# Substitution by substitution: a minibinder for a MarR regulator

The target is a MarR family winged helix-turn-helix transcriptional regulator from Bacillales.

Target sequence: MTQPLQSLAEQISSAFSSVYYHCHPTFEMELSHQAVRALQLIQMTGPVTIQQIADHLGCASNTASEIVRRLAQKGLLEKMRSHVDERIVQVSLTAKGQQTVMQHTGLDVARLANALSGLSSAECQQVEQGLATLLRALRGVRE

Starting minibinder: MKKSDDFYIKPMVYYLLGTVESLTAKEYTKLTNKYDKKFEEAYKQGKSPFSLFSEILDYLKKR

Co-folded model of the target and the binder:
């Protein structure tokens, strides 16, 4: 008996690599690697303290504070008080910050839209349904 | 792609995992510390960035 699920998984893995190759993001704002890593941390985990950023980056607290200050000056982050304990100051993404992280870590939507424009409506629906089904399967494995 | 920046590829794998699971800052930091070099090694071997996907899911189940 063959392993058709293993073969499908390998095809999906290859397809994602190819999609990334053709549609990798283009930066509109030049950011350091540390800055992008800080933004991704907040995107992935929600609001964080400066110490948590420092721990993630492997740098001193004052270095993380300077990175946060620069990102806030660019309108990408904002400071807020924790809803759990208002004595705790946390850093969160602004709408612009969320968009900037997506541009650095997602796909180039314009290139993707251009490629999709050659497909029929039914074909676009197949792509959408296939991705939704895959995401649903991934959530079930986690549970 | 001639010059790949695994910086873009591995964050996408982490992002997909994050849509399935909420991670604390500490958990995400441990994840990236554990797997960032493994992504670089996989890339050098010509393997897909998603080759580590199952292993990472198993790691997250045990956290």
């Amino acid at each position: 008996m063959t392993q058709p699920l293993q073969s499908l998984a390998e095809q999906i893995s290859s397809a994602f690599s190819s999609v990334y190759y053709h549609c990798h993001p283009t930066f509109e704002m030049e950011l350091s690697h540390q800055a992008v890593r800080a933004l991704q941390l907040i995107q992935m985990t929600g609001p964080v303290t400066i110490q948590q950023i420092a721990d993630h980056l492997g740098c001193a607290s004052n270095t993380a504070s300077e990175i946060v200050r620069r990102l806030a000056q660019k309108g990408l982050l904002e400071k807020m008080r924790s809803h759990v304990d208002e004595r705790i100051v946390q850093v969160s993404l602004t709408a612009k910050g969320q968009q900037t992280v997506m541009q650095h870590t997602g796909l180039d939507v314009a290139r993707l839209a251009n490629a999709l424009s050659g497909l029929s409506s039914a074909e676009c629906q197949q792509v959408e349904q296939g991705l939704a089904t895959l995401l649903r399967a991934l959530r079930g494995v986690r549970e | 792609m001639k010059k790949s920046d695994d910086f873009y590829i591995k964050p996408m794998v982490y992002y997909l995992l994050g849509t399935v699971e909420s991670l604390t800052a500490k958990e995400y930091t441990k994840l990236t510390n554990k797997y960032d070099k493994k992504f670089e090694e996989a890339y050098k071997q010509g393997k897909s960035p998603f080759s580590l996907f199952s292993e990472i899911l198993d790691y997250l189940k045990k956290r």

All structures and binding outcomes here are computed predictions, not measurements.

## 1. P11Y and L23F

Does the P11Y/L23F mutant at least match the starting binder? Yes, it is predicted to surpass it and becomes the parent sequence. The start has no reliable placement on the target. Now Y11, in helix 1, rests against target Q40 and T105 and hydrogen bonds to Q40 through its backbone, while loop residue F23 meets target M44. Either ring may supply missing packing surface.

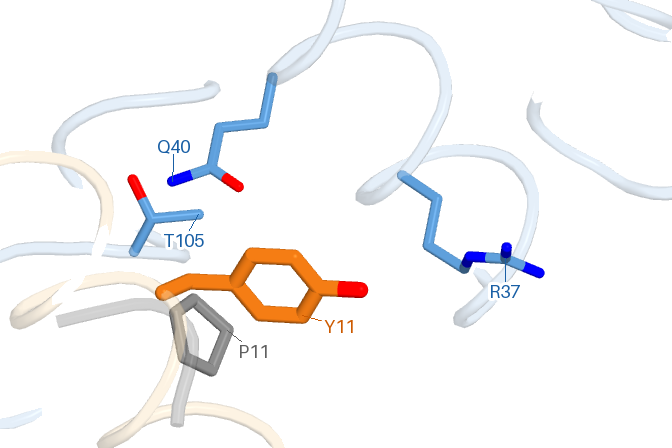
P11Y beside target R37, Q40 and T105, with the old side chain gray, the new one orange and target residues blue. Throughout, dashed lines are the polar contacts of just the one model drawn; a bond that most other predictions lack is treated as absent in the text.

## 2. T19Q, E21F and N33R

How do T19Q, E21F and N33R look for binding? Promising: predicted binding improves, and all three carry forward. In helix 2, N33 had no lasting partner, whereas positively charged R33 forms a salt bridge with target D55 and hydrogen bonds to its backbone. Binder position 19 stays peripheral, and 21 stays against target R142. Arginine is a plausible contributor, though its effect is not isolated.

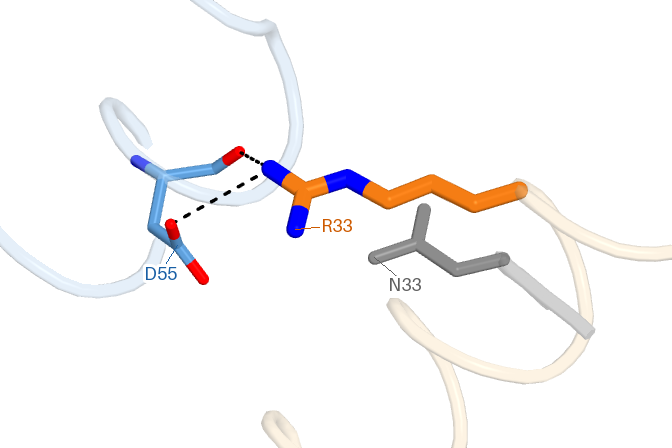
N33R beside target D55.

## 3. A25F and R33N

Do A25F and R33N help or harm? They greatly harm predicted binding. In helix 2, F25 extends alanine's contact with target Q52 to L41 and H56, but N33 gives up target D55. The lost charge pairing, the added bulk or both could be responsible.

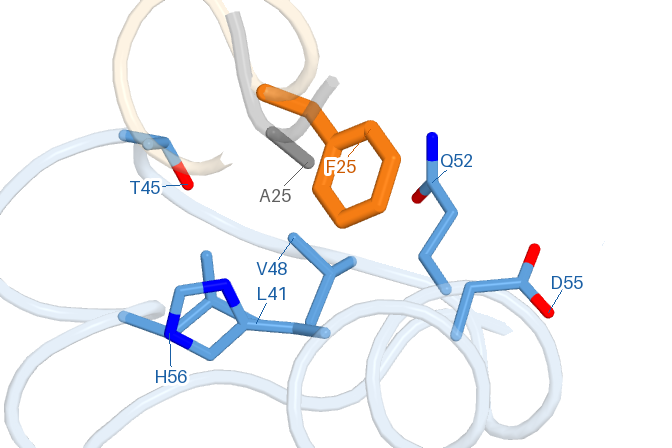
A25F among target L41, Q52 and H56.

## 4. F7V, S22W and F50I

Is the effect of F7V, S22W and F50I on predicted affinity positive, negative or null? Strongly negative, leaving no dependable bound arrangement. In the parent sequence, F7 in helix 1 lies against target H33, V36 and R37, and F50 in helix 3 meets target F16. Loop residue S22 has no regular partner. Removing the rings may cost packing, but the bulky tryptophan could also interfere.

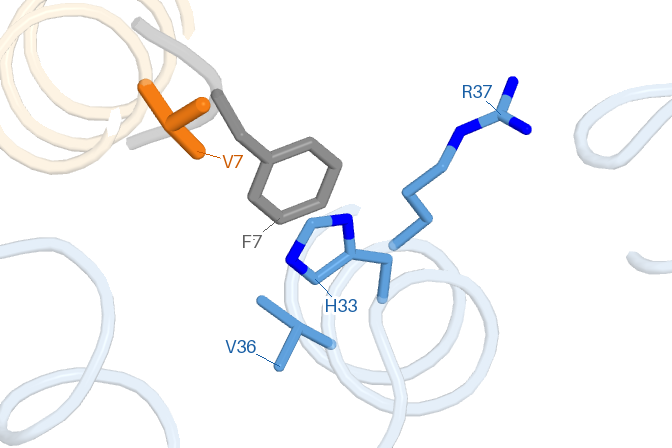
F7V overlaid on the parent's pose, with target H33, V36 and R37.

## 5. F23Y and F50W

Is binding enhanced by F23Y and F50W? No, it is predicted to diminish. Y23 still meets target M44, but W50 leaves target F16 and only grazes S13. Binder S48 also loses its hydrogen bond to target S17, suggesting that tryptophan fits this patch poorly.

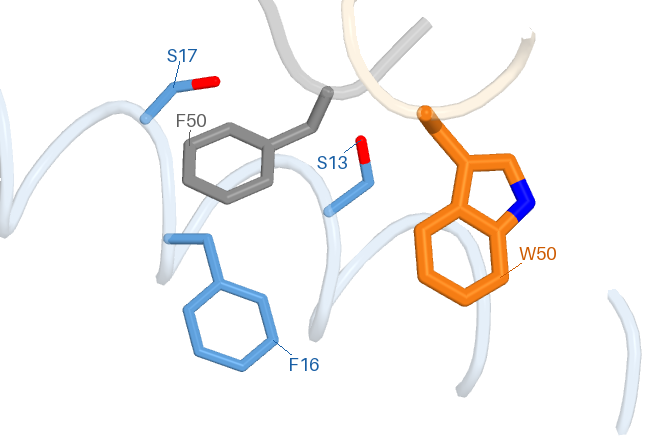
F50W near target S13, F16 and S17.

## 6. Y8H, A25K and R33N

Does the Y8H/A25K/R33N mutant keep up with the parent sequence? No, its predicted binding falls far short. In helix 1, H8 keeps target F27 and hydrogen bonds to the backbone of target H104. K25 bonds to the target backbone at T45 and P47. These additions apparently cannot offset the costs, which may include losing R33's pairing with target D55.

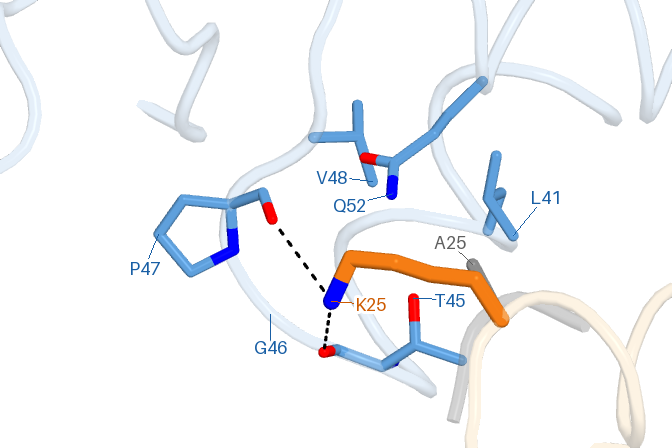
A25K beside target T45, P47, V48 and Q52.

## 7. Y8L, V20D and Y28D

How does binding look with Y8L, V20D and Y28D? Very poor: it deteriorates sharply in the prediction, and no convincing complex forms. Previously, Y8 touched target F27, V36 and H104, and V20 touched target L138 and R139. Y28, in helix 2, hydrogen bonded to target Q40 and nestled among L41, M44, T45 and H56. Burying charged aspartates against such partly greasy surfaces is probably costly.

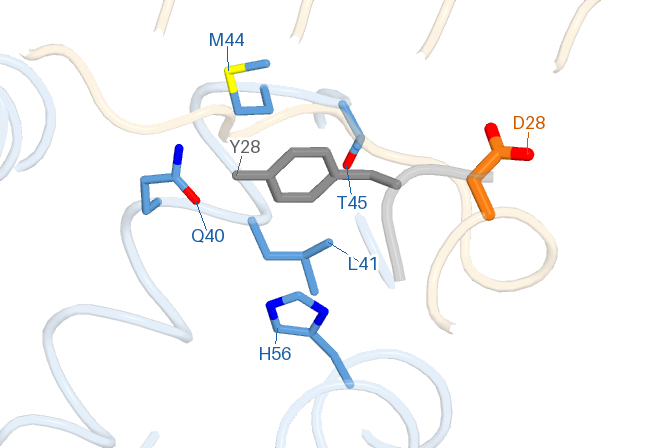
Y28D overlaid on the parent's pose, with target Q40, L41, M44, T45 and H56.

## 8. V20A and F21P

Plainly, do V20A and F21P help or harm? They harm modelled binding. At the end of helix 1, A20 loses valine's contacts with target L138 and R139, while P21 stays against target R142. The binder also shifts, perhaps because of reduced packing or proline's constraint on the loop.

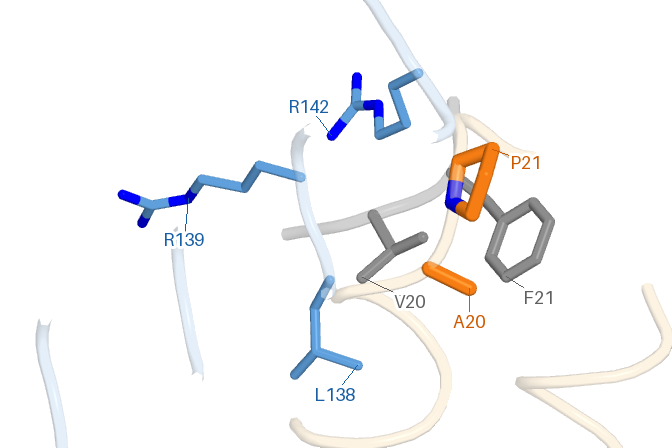
V20A and F21P near target L138, R139 and R142.

## 9. Y8N and K61R

What effect do Y8N and K61R have on affinity? Essentially none is predicted, so the parent sequence stays. N8 keeps target F27 but loses V36 and H104. In helix 3, R61 trades contact with target V141 for proximity to like-charged R142. Binder Y11 gains contacts, which may compensate.

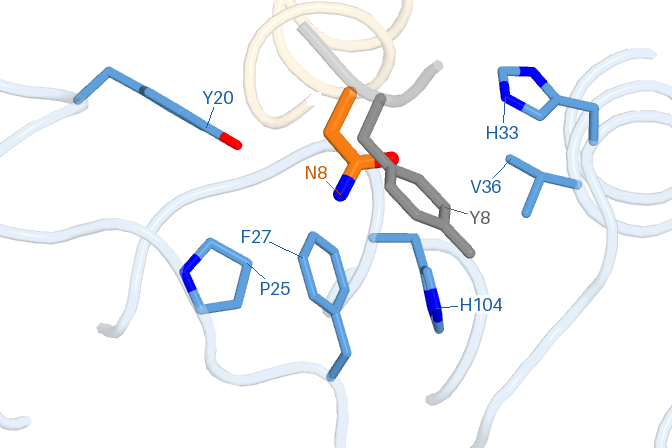
Y8N near target F27, V36 and H104.

## 10. F7Y and M12F

Do F7Y and M12F enhance binding? Yes, predicted binding is enhanced, and this mutant becomes the parent sequence. Y7 gives up target V36 and R37 but adds a hydrogen bond to target H33, as does binder Y11. In helix 1, F12 keeps methionine's contacts with target Y20 and L107 and adds G106. Its rigid ring may fill that site better, though either substitution could explain the gain.

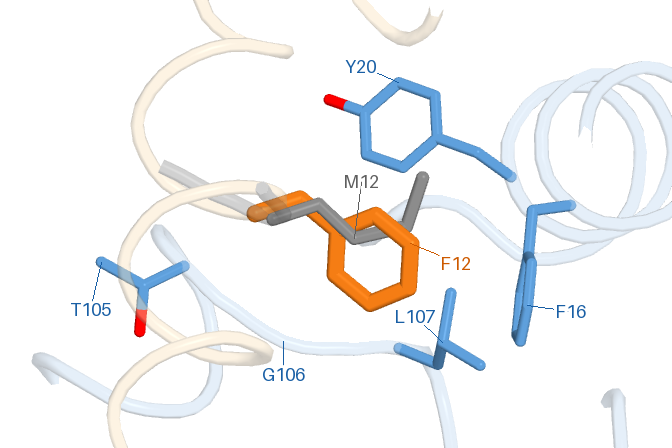
M12F among target Y20, G106 and L107.

## 11. I9V, F23Y and D36E

Does the I9V/F23Y/D36E mutant clear the bar set by this parent? No, it is predicted to fall far short, with no trustworthy placement. Beforehand, I9 touched target Y20, F23 touched target M44, and D36 only brushed target R37. A hydroxyl beside that methionine may be unwelcome, but the contacts do not explain so large a drop.

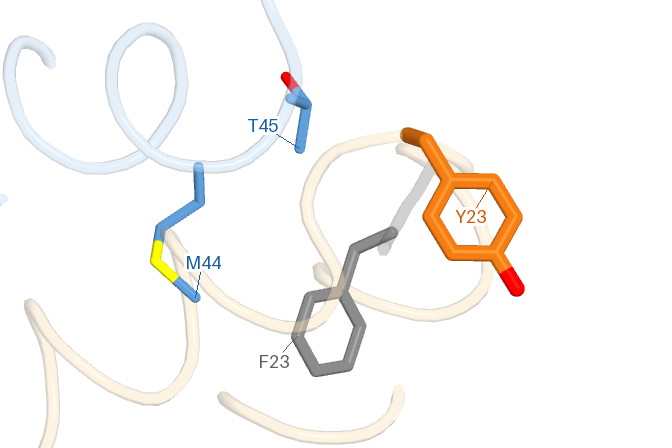
F23Y overlaid on the parent's pose, with target M44 and T45.

## 12. D5E, Y7L and Y11A

How do D5E, Y7L and Y11A look? Unremarkable: predicted binding is about unchanged, and they are not kept. E5 reaches target F27, while binder positions 7 and 11 lose their hydrogen bonds to target H33. A11 still touches target T105 and keeps its backbone bond to target Q40, so the large ring seems dispensable in this combination.

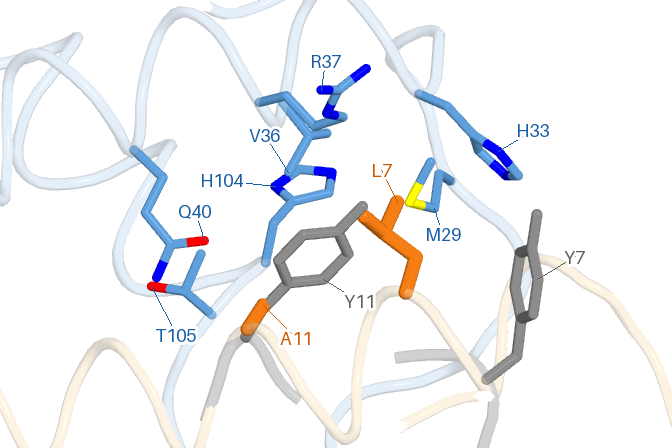
Y11A and Y7L near target H33, Q40 and T105.

## 13. Y8D, I9S and Q19F

Do Y8D, I9S and Q19F help or harm predicted binding? Neither, really, so the parent sequence stands. D8 loses target F27 and H33, but S9 still meets target Y20, now joined by binder F50. Position 19 hydrogen bonds to target R139 through its own backbone, which probably explains its tolerance.

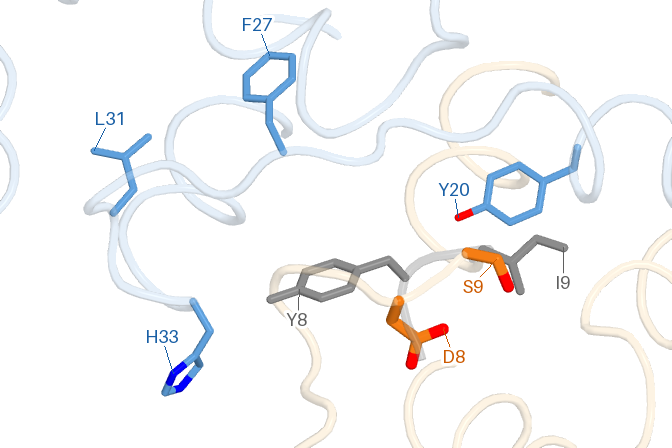
Y8D and I9S near target Y20, F27 and H33.

## 14. Y7D and I9V

Is the effect of Y7D and I9V positive, negative or null? About null for computed affinity, and neither is kept. D7 loses tyrosine's hydrogen bond to target H33, while V9 preserves contact with target Y20. That bond therefore appears to contribute little.

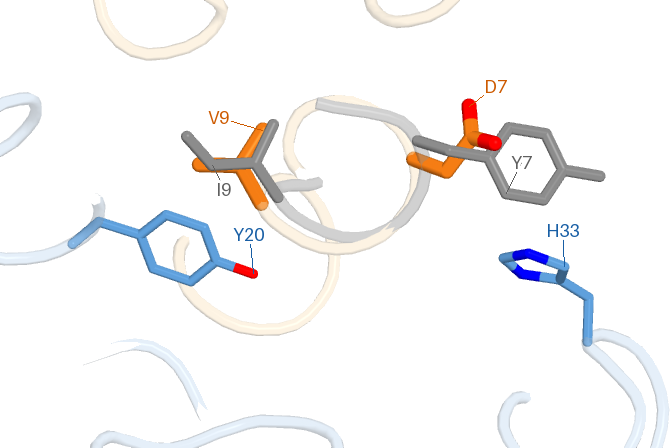
I9V and Y7D beside target Y20 and H33.

## 15. I9V and T29S

Is binding enhanced by I9V and T29S? No, it is predicted to be essentially unaltered, and the parent sequence stays. V9 still meets target Y20, and S29 in helix 2 retains a hydroxyl and the hydrogen bond to target H56. Binder A25 loses target Q52, and R33 its bond to the target D55 backbone, at no evident cost.

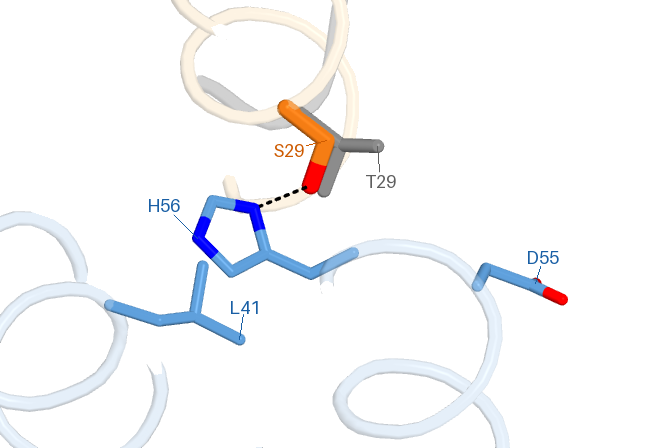
T29S near target L41, D55 and H56.

## 16. Y7H, Y14I and Y28F

Is the Y7H/Y14I/Y28F mutant at least as good as the parent sequence? No, its predicted binding falls short. F28 preserves tyrosine's packing but lacks the hydroxyl to bond with target Q40. H7 loses the bond to target H33, I14 in helix 1 settles against target Q40, and binder K10 approaches like-charged target R37. Since Y7D was tolerated, positions 14 and 28 are the likelier causes.

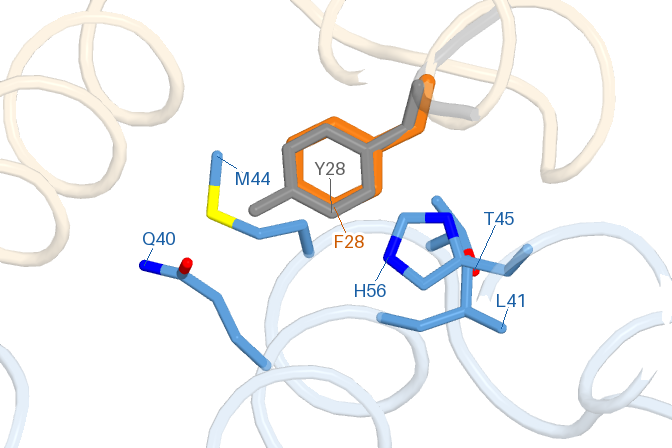
Y28F among target Q40, L41, M44, T45 and H56.

## What this target wants

The best design is mutant 10, predicted to bind far better than the start. It carries F7Y, P11Y, M12F, T19Q, E21F, L23F and N33R.

Final sequence: MKKSDDYYIKYFVYYLLGQVFSFTAKEYTKLTRKYDKKFEEAYKQGKSPFSLFSEILDYLKKR

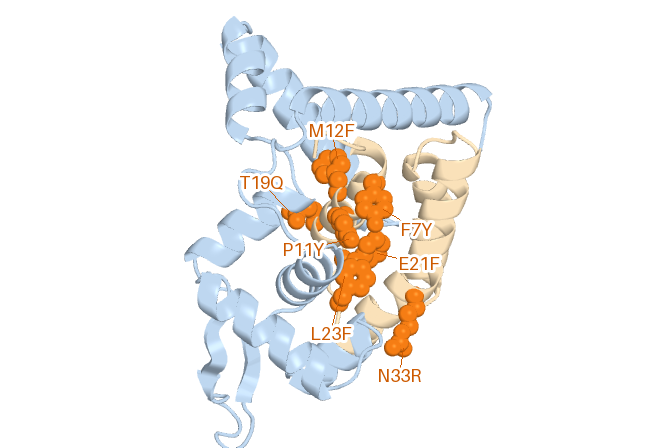
The final complex, with the target pale blue, the binder pale orange and side chains changed from the start as orange spheres.

The predictions favor hydrophobic packing spread across the binder: F12 against target Y20 and L107, V20 against target L138, F23 against target M44, and F50 against target F16. In helix 2, they favor a small residue at 25, tyrosine at 28 to reach target Q40, and arginine at 33 near target D55. Because substitutions came in groups, these preferences are inferences.

Binder positions 7, 8, 9 and 11 touch the target but accept smaller side chains in some combinations. The changes to avoid are those seen only in mutants with weaker predicted binding, notably aspartate at 20 or 28, alanine at 20, tyrosine at 23, phenylalanine at 28, replacing F50, and enlarging A25 while removing R33.